# Fitting a minibinder to a bacterial FeoA-like protein

A tryptophan flanked by two more tryptophans is the most striking residue at this binding site. The target, a bacterial ferrous iron transporter FeoA-like domain-containing protein, displays the trio in an arginine-rich tail. The site also includes a loop bearing two leucines, an aspartate and a proline.

Target sequence: MKLSQIKIGQRFRVLKVDSEGEIGKRLVEMGFVFGAEGRVIRVALLGDPIQICLGGYNISIRKSEAEKIIVEQLPECRKIRNRHGRRWWWNR

Starting binder, a helical protein of 85 residues: GEEEEVIELLRKTKFSEEAISEFKTLFDIVKNGSKGAKKKAKKELEEFLEQAKEDYEFTKQNNADPESIEKALYFIDLLKKIISQ

Computed backbone of the complex, before any changes:
């Protein structure tokens, strides 16, 4: 599945970068290599950009870049309590 | 109207129909509700507006596509207009 399809709070493992040239090189340099694990931390309201934690540090990528990153979703994770005082529809 | 434009943007971002229905309800209350209901609905929309402003800053600071930055700002403008009626 594509990294752009991972929802906020979900974990993933990188399988490959499906892009060549400078874009692919940049993504690999950022740490998107086979077996790298991360978590989606934040998704902008309109879907771009996407902030993740990858290898212990936070990075933000464009939705178009996340569409080039092939991942598998990892098992999560305790149920996150509802967003007290915040609209839960914010991150759908 | 502004309400319909907000709903259209939300649908393009894959908000659930349940979430969209809640926005429609809030918009209707702001327009047609009792004085107390309007005040409560506007307060809820103001909380969402503050989140939209934070989202706009996040979008700007993280080198999103220019179109995405512009849409985030436009979304804020629509919400402001709805709340101010």
């Amino acid at each position: 599945m594509k990294l752009s399809q991972i929802k906020i709070g979900q974990r993933f493992r990188v399988l490959k970068v499906d892009s060549e040239g400078e874009i692919g090189k940049r993504l690999v340099e950022m740490g998107f290599v086979f077996g790298a694990e991360g978590r989606v931390i934040r998704v902008a309201l309109l879907g771009d950009p996407i902030q993740i934690c990858l290898g212990g540090y936070n990075i933000s990528i464009r939705k178009s870049e996340a569409e080039k990153i092939i991942v598998e979703q990892l098992p999560e994770c305790r149920k996150i309590r509802n967003r007290h005082g915040r609209r839960w529809w914010w991150n759908r | 109207g502004e309400e319909e434009e907000v709903i259209e943007l939300l649908r393009k971002t894959k908000f659930s129909e349940e979430a969209i229905s809640e926005f429609k309800t809030l918009f209707d209350i702001v327009k047609n509700g009792s004085k107390g209901a309007k005040k409560k609905a506007k307060k809820e929309l103001e909380e969402f507006l503050e989140q939209a402003k934070e989202d706009y800053e996040f979008t700007k600071q993280n080198n999103a596509d220019p179109e995405s930055i512009e849409k985030a700002l436009y979304f804020i403008d629509l919400l402001k207009k709805i709340i101010s009626q």

All structures and effects here are computed rather than measured, so real binding may differ.

At the start, binder Phe15, Phe23, Phe48 and Gln51 meet target Trp89 or Trp90. Binder Asp55 hydrogen-bonds to the backbone of target Leu45, and binder Phe58, Thr59 and Ala64 gather around target Pro49. Each design makes one or two swaps in the template, meaning the best design so far.

## Gln51Tyr

Predicted affinity increases with Gln51Tyr, in the binder's third helix. The glutamine touches only target Trp90, whereas tyrosine also lies against Leu45 and Trp89 and hydrogen-bonds to Arg92. A broad ring with a polar tip probably suits this mix of greasy and charged neighbors. Elsewhere, binder Leu26 reaches target Trp88, binder Phe48 meets target Leu45, and binder Glu47 pairs with target Arg87. This design becomes the template.

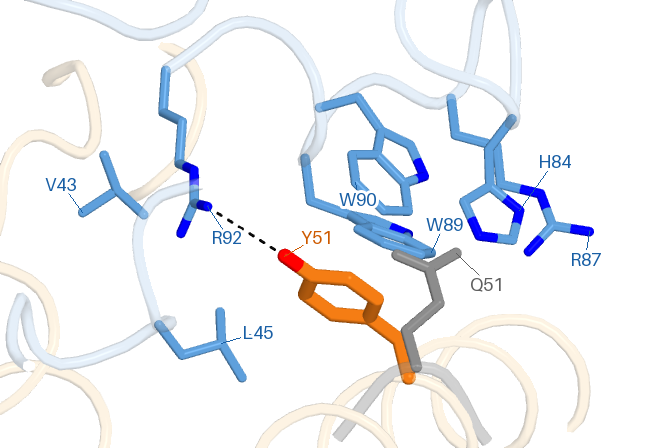
Gln51Tyr, with the old side chain in gray, the new one in orange, and target residues including Leu45, Trp89, Trp90 and Arg92 in blue. Dashes in these pictures mark polar contacts in a single prediction; some don't hold up in repeat predictions, and the text doesn't count them.

## Ser68Ala

Ser68Ala, in the fourth helix, leaves predicted binding about the same. Alanine still touches target Asp48 but cannot make serine's hydrogen bond to it. Binder Asp65 also loses its backbone bond to Asp48, and binder Phe23 leaves target Trp89. These contacts seem to add little overall, and the template keeps its serine.

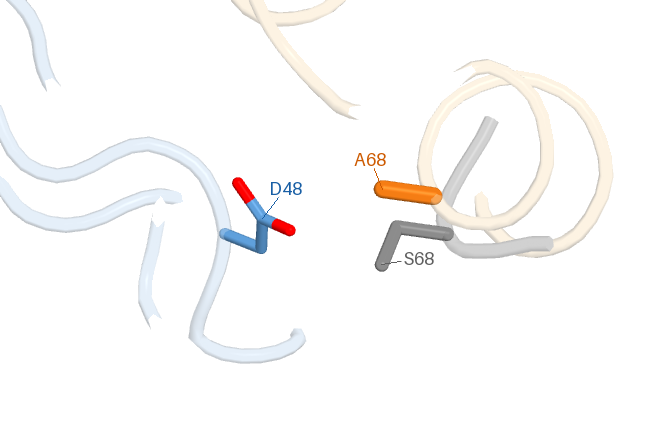
Ser68Ala beside target Asp48.

## Glu47Asp

The third-helix swap Glu47Asp is computed to be roughly neutral. The shorter acid gives up the salt bridge to target Arg87, which may be worth little because water competes for both charges. Glu47 stays.

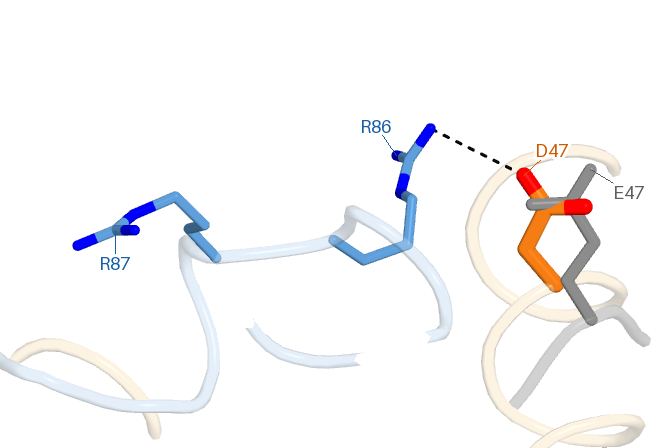
Glu47Asp with target Arg86 and Arg87.

## Glu46Tyr

With Glu46Tyr, one position earlier, predicted affinity hardly moves. Neither side chain makes a lasting contact with the target, so the ring has no evident partner. The template is unchanged.

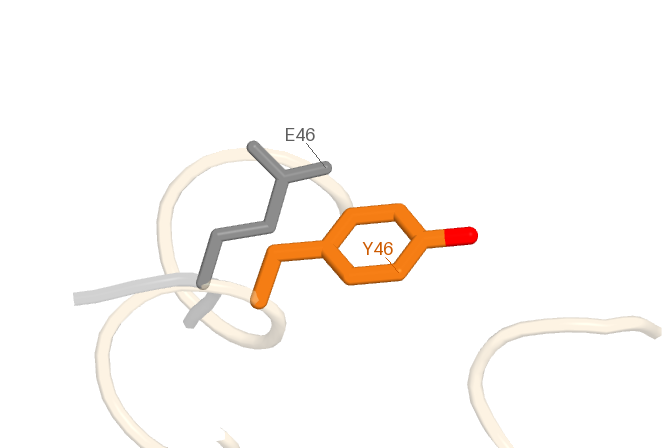
Glu46Tyr, with no target residue near enough to draw.

## Leu26Lys and Ala64Glu

Leu26Lys in the second helix and Ala64Glu in the loop after the third are together strongly disfavored by the calculation. In the template, binder Leu26 rests on target Trp88, and binder Ala64 on target Asp48 and Pro49. The new design cannot be placed reliably, so its contacts are unknown. Glutamate might crowd and repel Asp48, and lysine might spoil a hydrophobic contact, but neither can be blamed alone. Both are dropped.

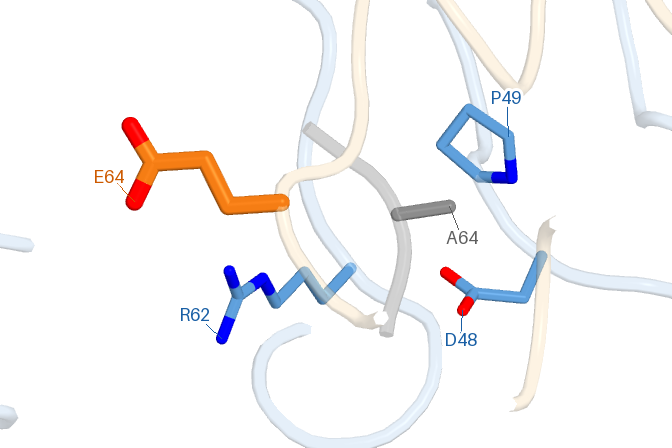
Ala64Glu laid onto the earlier design's pose, near target Asp48, Pro49 and Arg62.

## Thr59Val

Thr59Val, late in the third helix, is expected to enhance affinity. Both residues sit against target Pro49, so the contacts alone do not explain the gain. Valine has nearly threonine's shape, with a methyl in place of the hydroxyl, and plausibly makes a better neighbor for proline's nonpolar ring. Val59 joins the template.

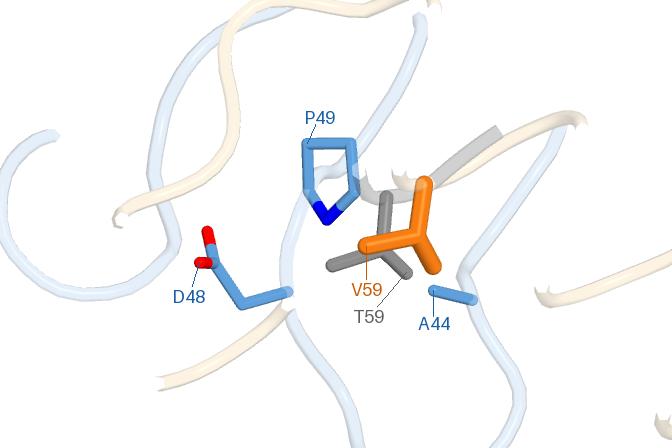
Thr59Val with target Ala44, Asp48 and Pro49.

## Phe48Glu

Predicted binding is far weaker with Phe48Glu, in the third helix. The phenylalanine nestles against target Leu45 and Trp89, while the glutamate design yields no trustworthy arrangement of the complex. Removing a large hydrophobic surface and putting a charge in its place is the likely cause. The template retains Phe48.

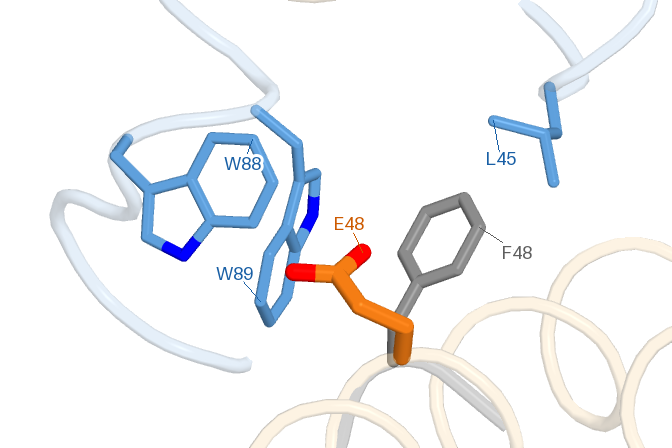
Phe48Glu overlaid on the earlier design's pose, with target Leu45, Trp88 and Trp89.

## Phe15Trp and Asp65Ala

The loop swaps Phe15Trp and Asp65Ala are computed to be favorable as a pair. Tryptophan keeps phenylalanine's contacts with target Leu45, Trp89 and Arg92, and its ring NH allows a new hydrogen bond to the Leu45 backbone. Binder Ala65 keeps the backbone bond to target Asp48 and removes a negative charge beside it, at the price of a salt bridge to target Arg62. Binder Phe23 and Phe75 lose touch with target Trp89 and Leu45, respectively.

The new bond, the relieved repulsion or both could account for the gain. Both swaps are carried forward.

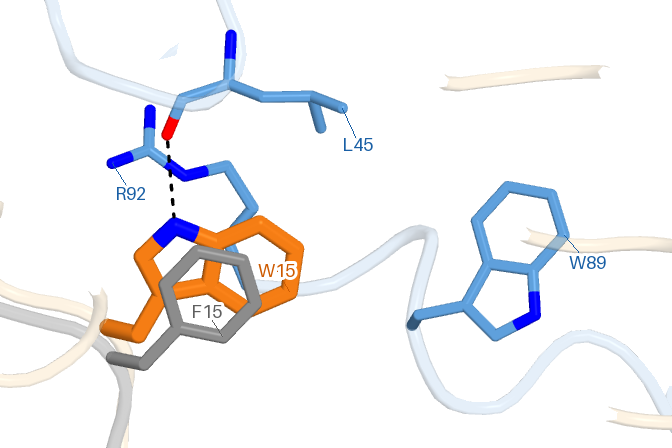
Phe15Trp among target Leu45, Trp89 and Arg92.

## Ala72Ser

Ala72Ser, in the fourth helix, makes no clear difference to predicted affinity. Either residue only grazes target Leu46, so the hydroxyl probably has little to help or disturb. Ala72 remains.

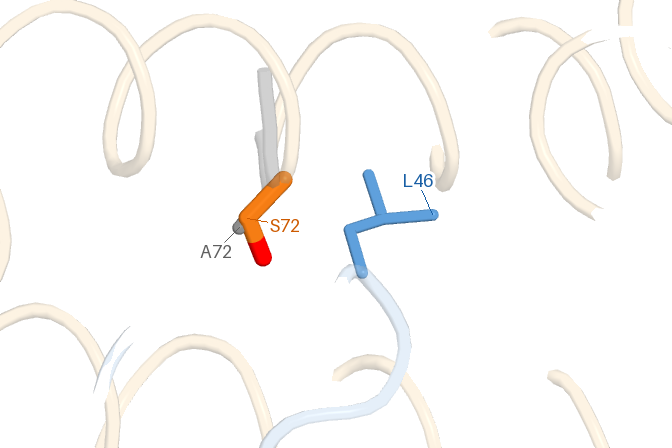
Ala72Ser near target Leu46.

## Glu22Asp and Asn62Leu

Combining Glu22Asp in the second helix with the loop swap Asn62Leu is expected to reduce affinity sharply. Binder residue 22 touches target Trp88 either way. Leucine lies against target Pro49 and Ser60 but lacks asparagine's hydrogen bond to Ser60. Binder Thr13 also loses its backbone bond to target Arg92, and binder Ala64 its contact with target Asp48.

Covering the Ser60 hydroxyl without offering it a partner could be costly, though the two swaps are not tested apart. Neither is kept.

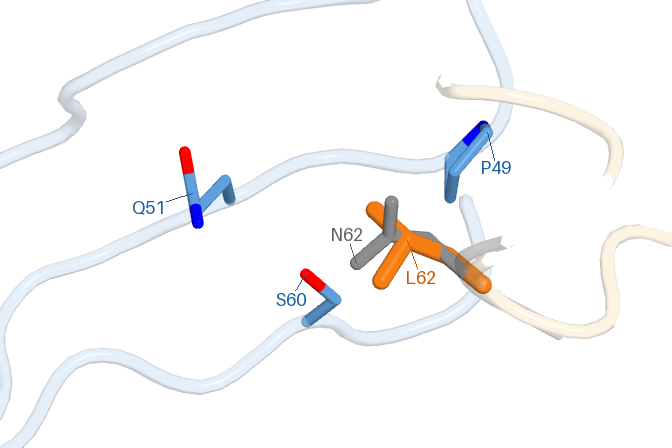
Asn62Leu with target Pro49, Gln51 and Ser60.

## Thr13Ala and Glu22Asn

With Thr13Ala in the first helix and Glu22Asn in the second, predicted binding is stronger. Alanine keeps threonine's contact with target Leu46 but not its backbone bond to target Arg92. Asparagine touches target Trp88, as glutamate does. The contacts offer no clear explanation, and the credit cannot be divided. Both swaps enter the template.

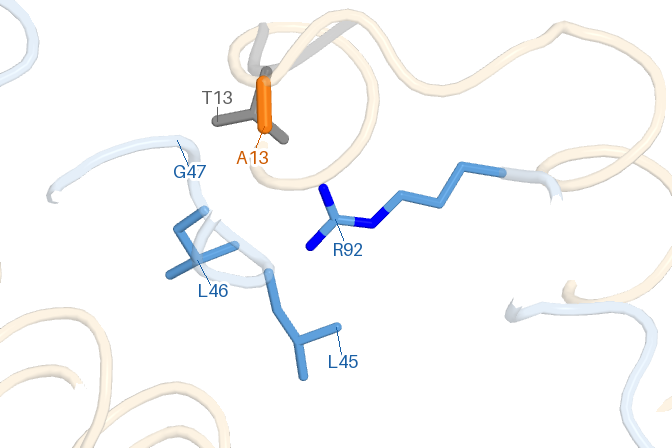
Thr13Ala with target Leu45, Leu46, Gly47 and Arg92.

## Tyr51Pro and Ala64Ser

When Tyr51Pro is paired with Ala64Ser, predicted affinity decreases. Proline keeps tyrosine's contact with target Trp89 but loses Leu45 and Trp90, and it may distort the third helix. In the loop, serine only brushes target Asp48, Pro49 and Arg62, whereas alanine sits against the first two.

Binder Ser16 and Ala19 also let go of target Arg92, and new contacts from binder Leu9 and Glu54 to target Leu46 and Arg42 apparently fail to compensate. Losing the ring is a plausible cause, given the Gln51Tyr result, but serine may contribute. The template stands.

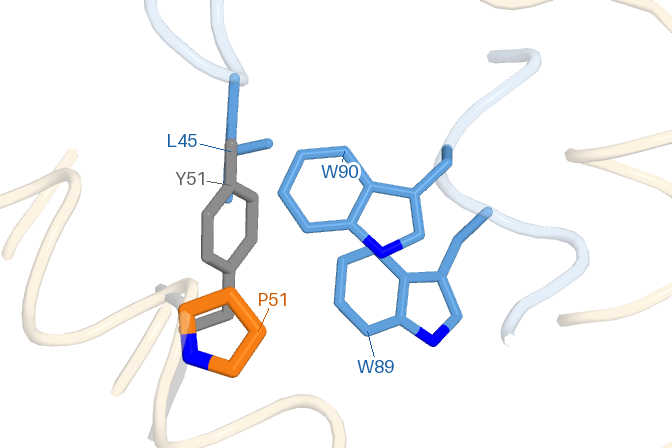
Tyr51Pro with target Leu45, Trp89 and Trp90.

## Ala19Thr and Ala52Ser

Ala19Thr in the second helix and Ala52Ser in the third leave predicted binding essentially level. Threonine adds target Trp89 to alanine's contacts with Trp88 and Arg92, while binder residue 52 skims target Leu45 in either form. Binder Tyr51 gains a hydrogen bond to target Arg92, binder Glu54 a salt bridge to target Arg83, and binder Phe75 a contact with target Leu45. The extra contacts bring no clear benefit, and neither swap is adopted.

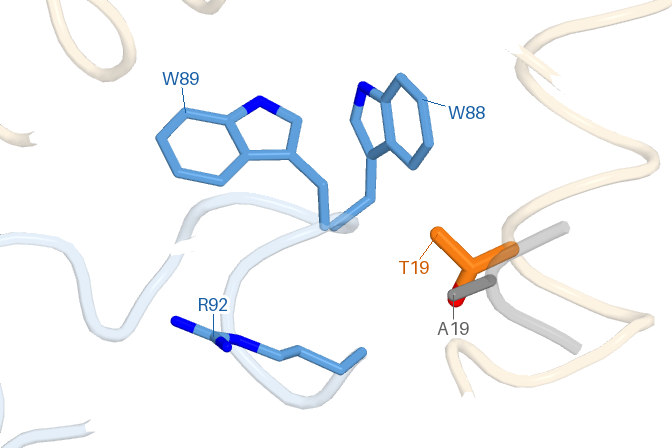
Ala19Thr with target Trp88, Trp89 and Arg92.

## Ala19Thr and Lys31Ala

Ala19Thr with Lys31Ala, both in the second helix, is neither favored nor disfavored by the calculation. Threonine again reaches target Trp89, and the gains at binder Tyr51 and Phe75 recur. Binder residue 31 has no persistent partner on the target before or after. The template stays as it is.

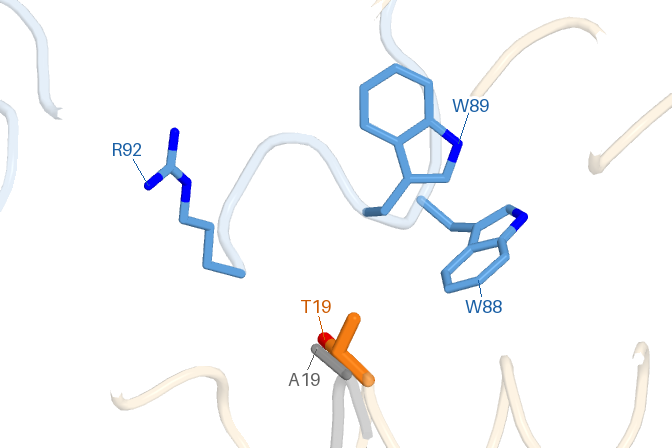
Target Trp88, Trp89 and Arg92 around the Ala19Thr swap.

## Ala19Thr

On its own, Ala19Thr has little effect on predicted affinity. The same additions appear at binder Thr19, Tyr51 and Phe75, and threonine also hydrogen-bonds to the backbone of target Arg92. This suggests that its earlier companions are not hiding a benefit, and that a busier interface need not be a better one. Ala19 is retained.

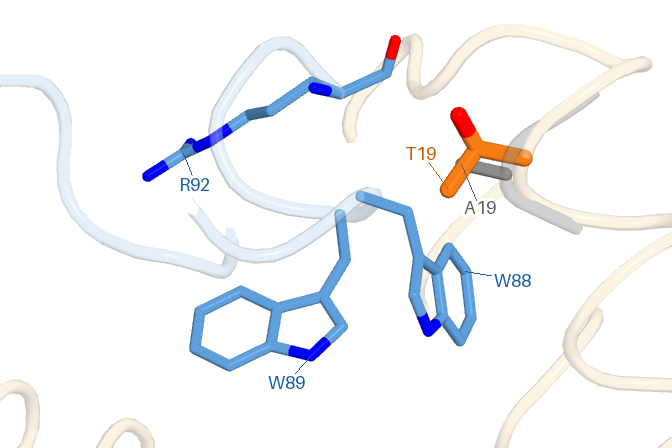
Ala19Thr beside target Trp88, Trp89 and Arg92.

## Ala19Thr and Asp77Glu

Ala19Thr plus Asp77Glu is computed to be about neutral. Threonine reaches target Trp89, with the familiar gains at binder Tyr51 and Phe75. Position 77, in the binder's fourth helix, does not steadily engage the target with either acid. Neither swap is taken up.

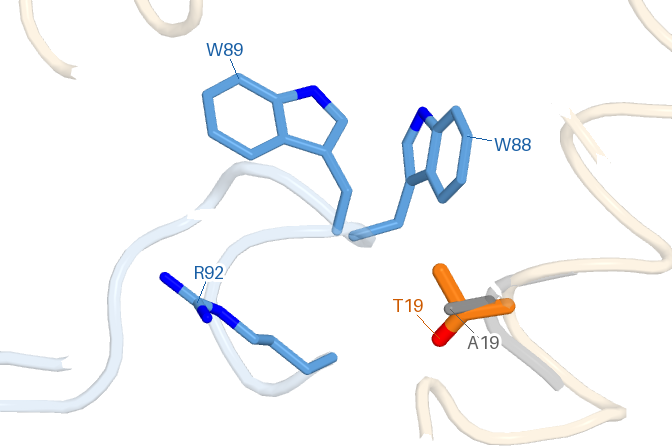
A close view of Ala19Thr and target Trp88, Trp89 and Arg92.

## Lys24Ala

Predicted binding is much the same after Lys24Ala, in the second helix. Neither lysine nor alanine holds a contact with the target, which fits the lack of effect. The template keeps Lys24.

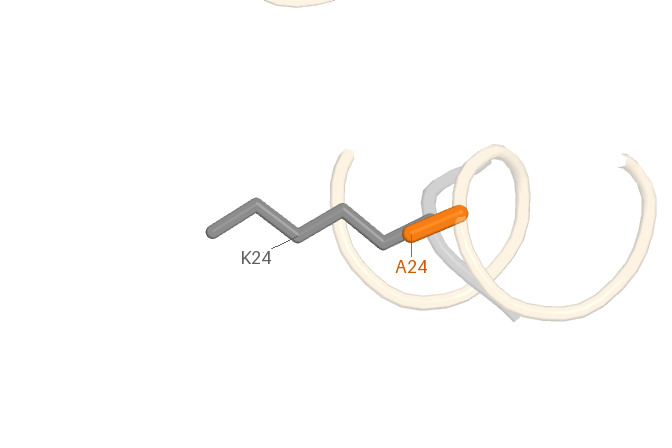
Lys24Ala, with no target residue within drawing range.

## The resulting binder

The best design overall is the template reached with Thr13Ala and Glu22Asn, which also carries Phe15Trp, Gln51Tyr, Thr59Val and Asp65Ala. Its predicted binding is far stronger than that of the starting binder, and its interface is modelled with confidence.

Final sequence: GEEEEVIELLRKAKWSEEAISNFKTLFDIVKNGSKGAKKKAKKELEEFLEYAKEDYEFVKQNNAAPESIEKALYFIDLLKKIISQ

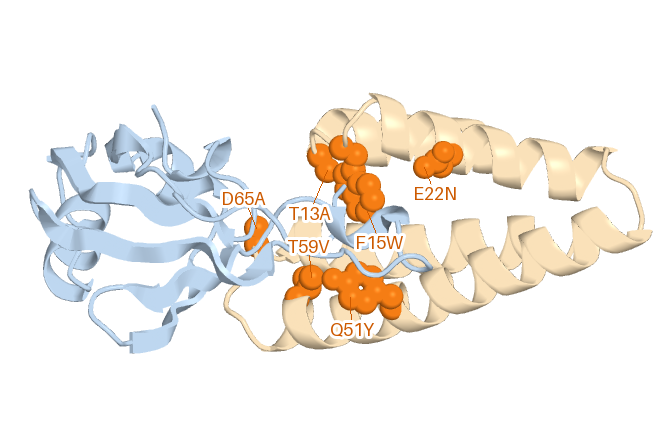
The whole final complex, with the target in pale blue, the binder in pale orange and side chains that differ from the start as orange spheres.

## What this target wants

The predictions favor aromatic side chains where target Leu45 meets the tryptophan-rich tail. Single swaps support binder Phe48 and Tyr51. Binder Trp15, gained as part of a pair, adds a hydrogen bond to the Leu45 backbone, which binder Asp55 also engages.

Around target Pro49, the calculation prefers nonpolar valine to threonine at binder position 59. Neighboring Phe58 shares that patch, though, like Asp55, it is never varied. The favored binder loop offers Asn62 as a hydrogen-bond partner for target Ser60, and small, uncharged Ala64 and Ala65 beside target Asp48. These loop preferences rest on paired swaps, as do binder Ala13 against target Leu46 and binder Asn22 against target Trp88.

The predictions argue most directly against an acid at binder position 48. Paired swaps also cast suspicion on proline at 51, leucine at 62, glutamate or serine at 64, lysine at 26 and aspartate at 22. The swaps tried at binder positions with little or no target contact bring no clear change, so the predictions favor preserving the aromatic cluster and matching the polarity of the target surface around it.